The target was L-rhamnose-binding lectin ELEL-1-like, from Branchiostoma.

Target sequence: MKTFVVLAFVLAAFFAPSEQLNIVTCEHRTMVLTCGAEEEMVVVAANYGRTSSSPCGGPIQNLRCYAGNSLRIVRNDCNGKSACRVTASNAVFGDPCVGTFKYLEVSYYCRRPL

Starting nanobody, numbered sequentially along the chain: QVQLQESGGGLVQPGGSLRLSCAASGRISSVYLMSWFRQAPGKEREFVATAAWGNDDTFYADSVQGRFTVSRDNAKNTVYLQMNSLKPEDTAVYYCAIGQGTSDPSAYEYWGQGTQVTVSS

The two are predicted to dock like this:
């Protein structure tokens, strides 16, 4: 008599990452990032400055405007949370380009915690 | 395509209360904000309050903090603005809007037609 062992393979559901979201908030405004209540955000890119003439209007003297601390600040405030707020201001990021109206641009996605 | 309809505006005396409703048609993603803006005659449209659709987060302009409360009913696809301790400077057309990630009105894709709130003796 042969005993048959039935191996049931439980396929882990492949959770594709949530769609990557790109949010722009003009200088002096508040960025309000959100995920579903059971999710946490993962910030993948951030810049306070200006790299395009199209967002937010205002005076533009510099299109190569980067606050080098942007990703660190936004990650510190937002990673692992389901909601966070970041003020797009020189007080938060410093002024990377005086005389240019700036914006905060953040890319992030939502995931369920592991 | 989402359509928004505000209701509940009217005339109220200083110190009074009103509750605004904003009903949405269609599905709303959990990463969206449903927000209230207002515009007084001759003024720019300004942010009032927001409710996240996917969680319990709320955010208020400084001028209304402690007086206004935003809430949502996901089953009815509706957000509410409870306005207490109303002042003459709260007089405006109130708009509901849906957008992502900011209090900046330029980031909002869908807007209602507005409801008038008038606070006067």
């Amino acid at each position: 008599m042969k005993t048959f062992v039935v191996l049931a393979f439980v396929l882990a559901a492949f959770f594709a990452p949530s769609e990557q979201l790109n949010i722009v908030t003009c200088e002096h405004r508040t960025m309000v990032l959100t995920c579903g209540a059971e999710e946490e955000m993962v910030v993948v890119a951030a810049n306070y400055g200006r790299t395009s003439s199209s967002p937010c209007g205002g005076p533009i003297q510099n299109l190569r405007c980067y606050a080098g601390n942007s990703l660190r600040i936004v990650r510190n405030d937002c990673n692992g949370k389901s909601a966070c707020r970041v003020t797009a201001s020189n007080a938060v990021f410093g002024d990377p380009c005086v005389g240019t109206f700036k914006y905060l641009e953040v890319s992030y996605y939502c995931r369920r915690p592991l | 395509q989402v359509q928004l309809q505000e209701s509940g505006g009217g005339l109220v005396q200083p110190g009074g209360s009103l509750r605004l409703s904003c009903a949405a048609s269609g599905r709303i993603s959990s990463v969206y904000l449903m927000s209230w803006f207002r515009q007084a005659p001759g003024k720019e449209r300004e942010f009032v309050a927001t409710a996240a659709w996917g969680n319990d987060d709320t955010f208020y302009a400084d001028s209304v903090q402690g007086r206004f409360t935003v809430s949502r009913d996901n089953a009815k696809n509706t957000v509410y603005l409870q306005m207490n301790s109303l002042k003459p400077e709260d007089t405006a057309v109130y708009y509901c809007a849906i957008g992502q990630g900011t209090s900046d009105p330029s980031a909002y894709e869908y807007w209602g037609q507005g409801t008038q709130v008038t606070v006067s003796s």

All structures and outcomes here were computed predictions, with no experiments to confirm them.

The first mutant swapped F to Y at position 59, in the binder's CDR2, where the ring had rested against target T30, V32 and R85. With this swap, binding to the target was predicted to be poorer. The mutant could not be placed reliably on the target, so no contacts were available to explain the cost of the added hydroxyl.

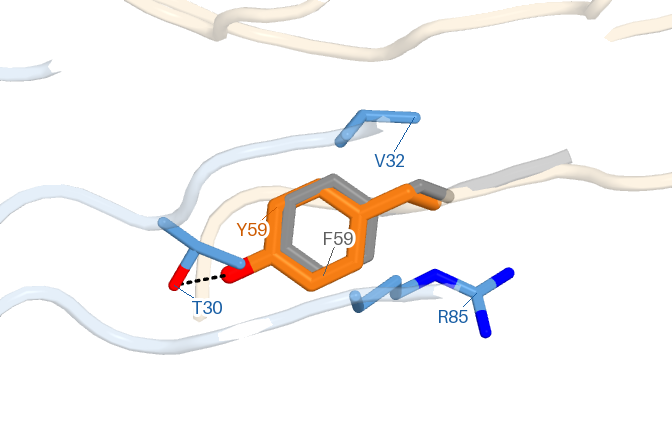
F to Y at position 59 beside target T30, V32 and R85, with the old side chain gray, the new one orange and target residues blue. Only one of the repeated predictions is pictured each time, with dashes for its possible hydrogen bonds; only those that persist from model to model count as bonds in the text.

The next mutant combined D to N at position 57 with F to L at position 59. Binder D57 had lain against target A83 and formed a salt bridge with R85, which F59 also touched. Modeling suggested that, upon these swaps, the binder lost much of its affinity. Its position became uncertain. Removing both the negative charge and the aromatic ring probably weakened the hold around R85, though their effects could not be separated.

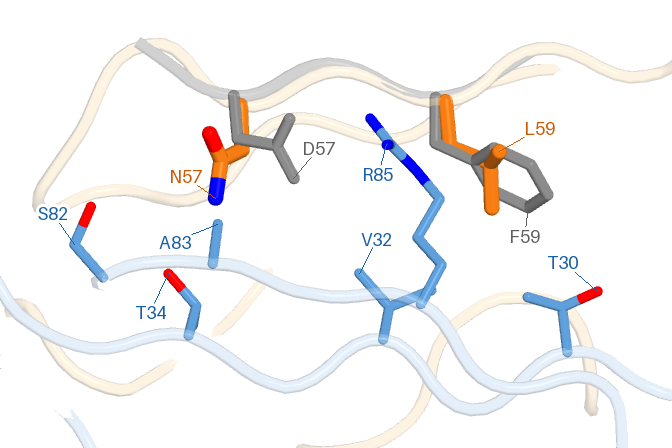
D to N at position 57 and F to L at position 59, overlaid on the earlier pose near target T30, V32, A83 and R85.

In CDR1, a swap of V to T at position 31 replaced a side chain that leaned on target L21. Predicted affinity after the swap: improved. This mutant became the current lead. T31 still met L21, as suited a residue of nearly the same shape. Its hydroxyl may have been more comfortable at a partly exposed site, but the contacts showed no clear cause.

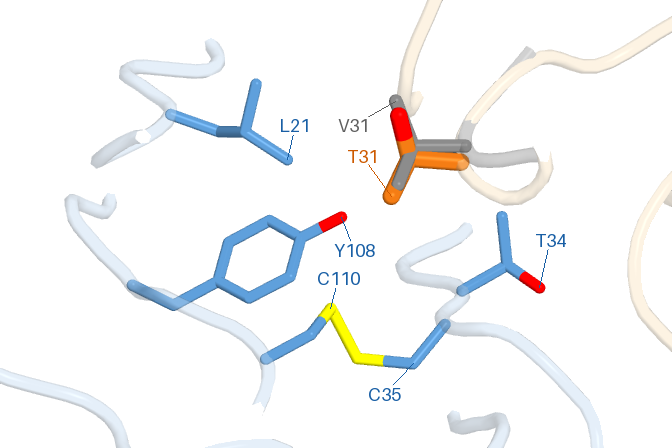
V to T at position 31, with target L21, T34, C35, Y108 and C110.

A swap of Q to T at position 100 altered a CDR3 residue that only grazed target L21 and I23. With this change, binding was expected to be much poorer. No dependable binding mode emerged. Glutamine's longer side chain may have been needed to reach these hydrophobic residues, or branching near the backbone may have disturbed the loop.

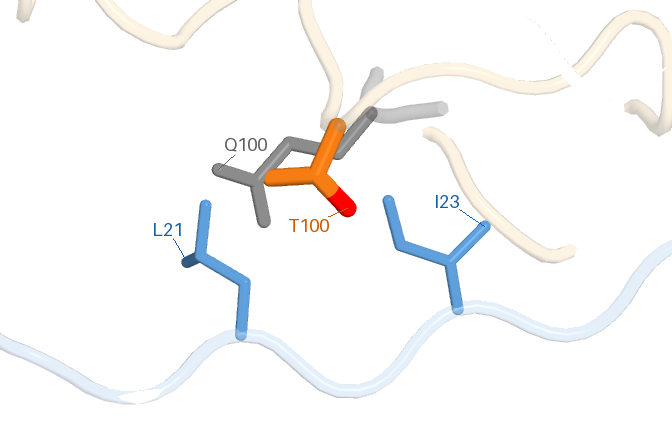
Q to T at position 100, with target L21 and I23.

Further along CDR3 came S to V at position 103. The serine had hydrogen-bonded to the backbone of target T30 through both its own backbone and its side chain. Modeling suggested that the binder gained affinity, and this mutant became the current lead. V103 kept the backbone bond but gave up the side-chain one, while binder F59 lost contact with target V32. These losses did not explain the gain. Valine favors extended conformations, so it may have steadied the loop along the target strand.

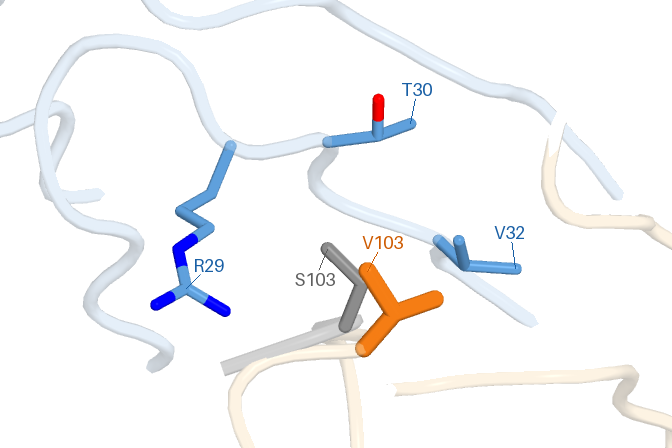
S to V at position 103, with target R29, T30 and V32.

Next door, T to V at position 102 replaced a residue that hydrogen-bonded to target T25 and the backbone of T30. Predicted affinity after the swap: sharply reduced. The model could not settle on a placement. Valine matches threonine's shape but lacks its hydroxyl, which suggested that hydrogen bonding mattered here.

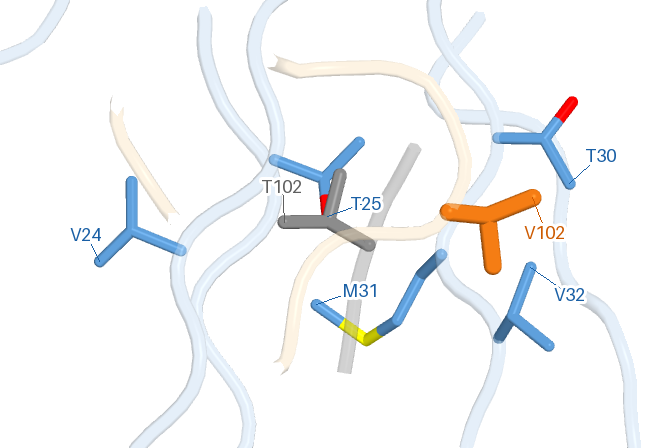
T to V at position 102, overlaid on the earlier pose near target T25, T30 and V32.

Back in CDR2, G to D at position 54 changed a residue whose backbone hydrogen-bonded to that of target A37. With aspartate there, binding was predicted to be far poorer. The binder shifted on the target, and D54 found no stable partner. A close approach between backbones may have left no room for a charged side chain, or the turn may have required glycine's flexibility.

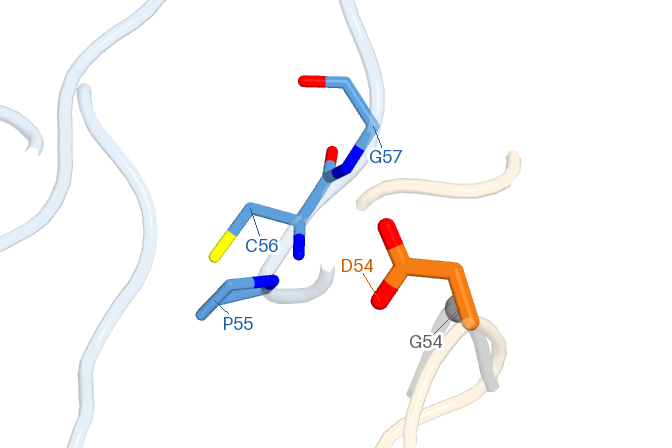
G to D at position 54, with the old binder overlaid on the new pose near target P55, C56 and G57.

Another mutant swapped T to S at position 102, the binder's link to target T25 and the T30 backbone. Modeling suggested that the binder lost affinity. S102 merely brushed target T25, T30 and V32. Binder Q100 gained contact with I23, and D104 formed a salt bridge with R29, but these did not compensate. Taken with the valine result, this implied that the site needed both parts of threonine: the hydroxyl to bond and the methyl branch to orient it.

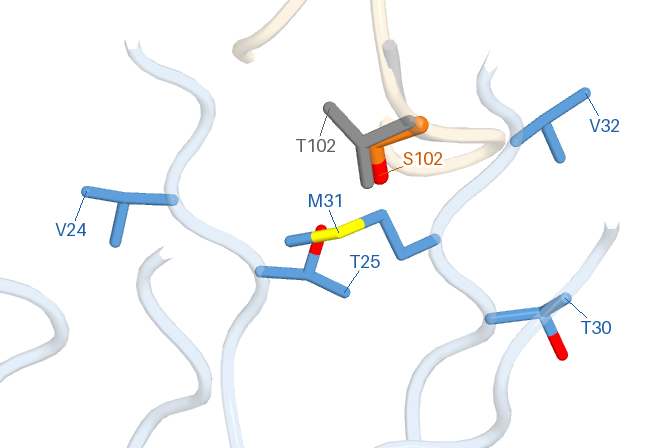
T to S at position 102, with target V24, T25, T30, M31 and V32.

In CDR1, Y to L at position 32 replaced a ring that made only glancing contact with target T34. Computed affinity after the swap: essentially unchanged. The current lead stayed. L32 was similarly peripheral, although binder Q100 now rested on target L21. The aromatic ring apparently contributed little.

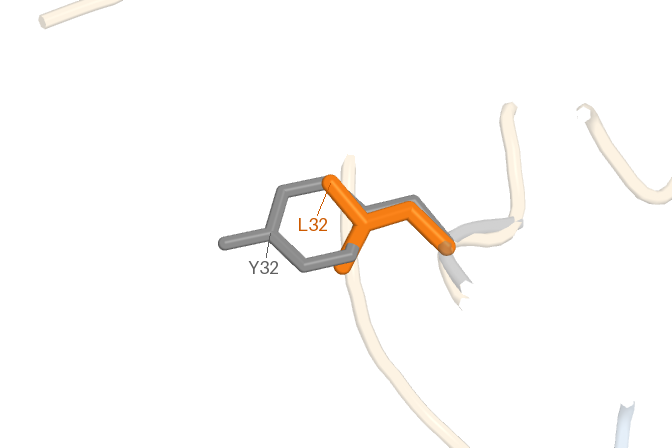
Y to L at position 32, with no target residue close enough to be drawn.

A swap of D to G at position 104 removed a CDR3 side chain that lightly touched target C26 and R29. Without it, binding was expected to be much poorer. The complex had no reliable arrangement. Aspartate's charge may have complemented R29 despite the light contact, and glycine may also have made the loop too mobile.

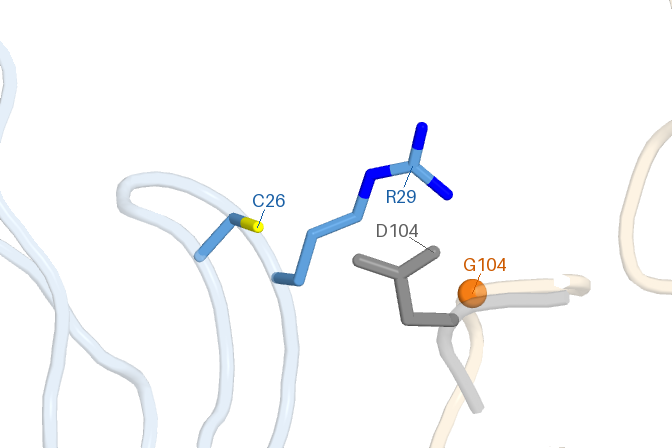
D to G at position 104, overlaid on the earlier pose near target C26 and R29.

The following mutant paired Y to E at position 32 with F to Y at position 59. Binder Y32 had skimmed target T34, while F59 lay against T30 and R85. Modeling suggested that, upon these swaps, the binder gained affinity, and both were carried forward in the current lead. E32 still hardly reached T34, but Y59 added contact with target V32. Elsewhere, binder Q100 settled against L21, V103 against V32 and P105 against R29. The interface seemed to have tightened broadly, though this mutant alone could not show which swap was responsible.

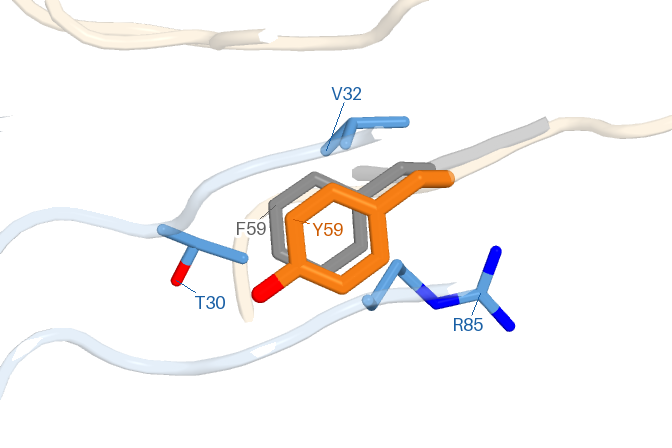
F to Y at position 59, with target T30, V32 and R85.

In CDR3, G to N at position 101 changed a residue that shared a backbone hydrogen bond with target V32. Predicted affinity after the swap: greatly reduced. The binder's placement was unresolved. A side chain here probably crowded the target strand or prevented the loop from adopting the shape needed to pair with it.

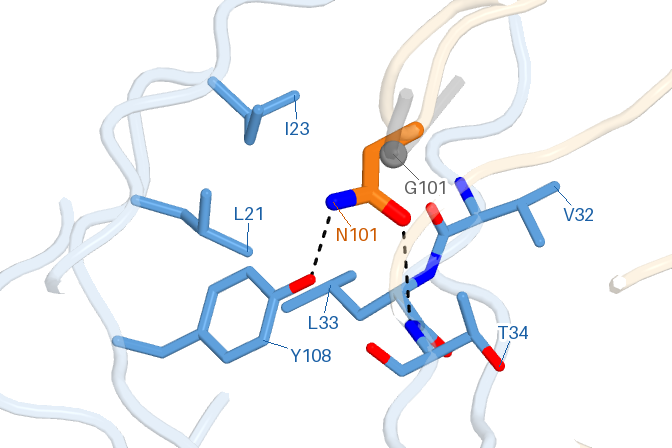
G to N at position 101, with target L21, I23, V32, L33, T34 and Y108.

A swap of Y to F at position 59 then removed the hydroxyl from the ring covering target T30, V32 and R85. With phenylalanine restored, binding was predicted to be comparable, and the current lead kept Y59. F59 touched the same residues. The hydroxyl therefore seemed dispensable, and since it had been unfavorable in the starting design, E32 was the likelier source of the paired gain. Glutamate's effect may have been indirect, given how little it touched the target.

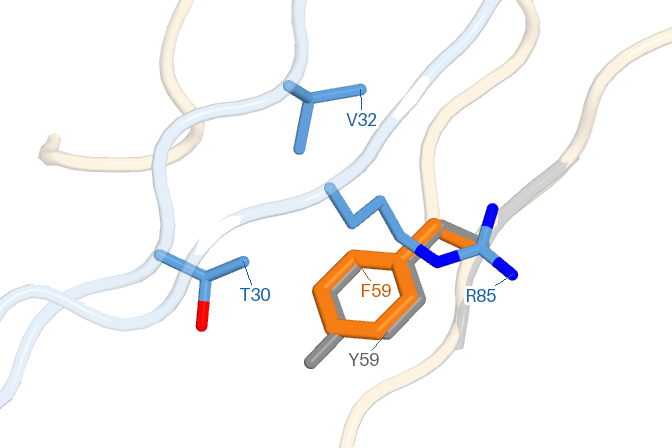
Y to F at position 59, with target T30, V32 and R85.

Another mutant joined D to F at position 57 with T to S at position 102. Binder D57 had contacted target A83 and paired with R85, while T102 bonded to T25 and the T30 backbone. Modeling suggested that the binder lost affinity. F57 lay against V32 and A83 without the salt bridge, and S102 kept only the T30 bond. Binder D104 gained a salt bridge with R29, but Y59 lost its packing on T30, and V103 on T30 and V32. Serine had already been unfavorable alone, so the cost of F57 remained unclear.

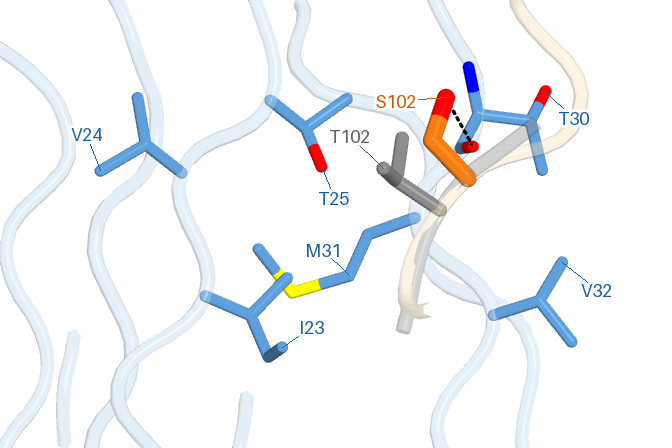
T to S at position 102, with target I23, T25, T30 and V32.

In CDR1, L to I at position 33 reshaped a side chain that sat against target V32. Computed affinity after the swap: about the same. The current lead was retained. I33 only brushed V32 and T34, and binder A52 lost its packing against T34. This hydrophobic site apparently tolerated a somewhat looser fit.

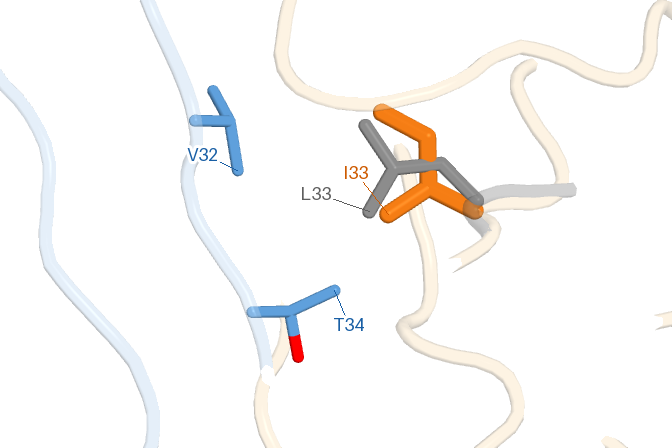
L to I at position 33, with target V32 and T34.

A further mutant combined G to N at position 101 with S to R at position 106. Binder G101 had paired with the backbone of target V32, whereas S106 scarcely reached C26. With both swaps, binding was expected to be far poorer. No trustworthy placement was found. N101 alone had caused a similar drop and could account for this one, leaving arginine's own effect unknown.

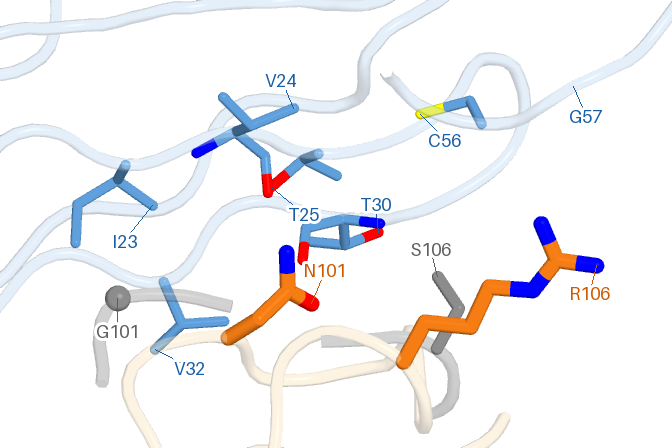
G to N at position 101 and S to R at position 106, overlaid on the earlier pose near target T25, T30 and V32.

The best design overall carried V to T at position 31, Y to E at position 32, F to Y at position 59 and S to V at position 103. It was predicted to bind far better than the starting nanobody, with a confidently modeled interface.

Final sequence: QVQLQESGGGLVQPGGSLRLSCAASGRISSTELMSWFRQAPGKEREFVATAAWGNDDTYYADSVQGRFTVSRDNAKNTVYLQMNSLKPEDTAVYYCAIGQGTVDPSAYEYWGQGTQVTVSS

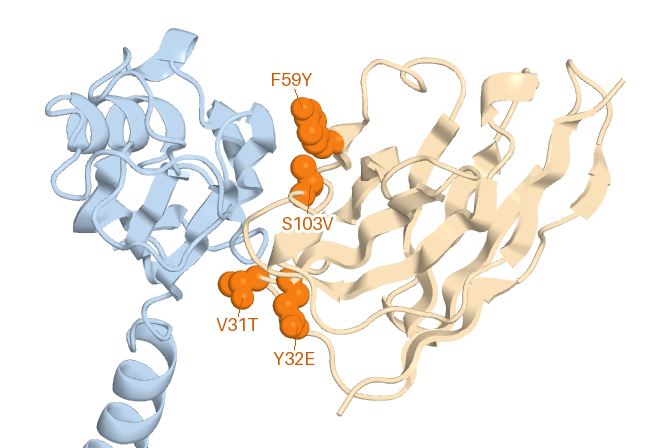
The final complex, with the target pale blue, the binder pale orange and side chains that differ from the start as orange spheres.

Overall, the predictions favored a CDR3 that paired backbones with target T30 and V32, using glycine at binder position 101 and valine at 103. Between them, position 102 needed threonine to bond with target T25 and T30. On either side, binder Q100 lay against L21 and I23, and D104 against C26 and R29.

In CDR2, the favored arrangement kept binder G54 against target A37, with N55 bonding to the backbones of C35 and S82. Target R85 was held by the charge of D57, the backbone of T58 and an aromatic ring at 59, although D57 was never changed alone. In CDR1, the models preferred threonine at 31 and probably glutamate at 32, and accepted leucine or isoleucine at 33.

The predictions argued against adding side chains at binder positions 54 and 101, removing either the hydroxyl or the methyl at 102, and shortening Q100 or D104, even where their contacts looked slight.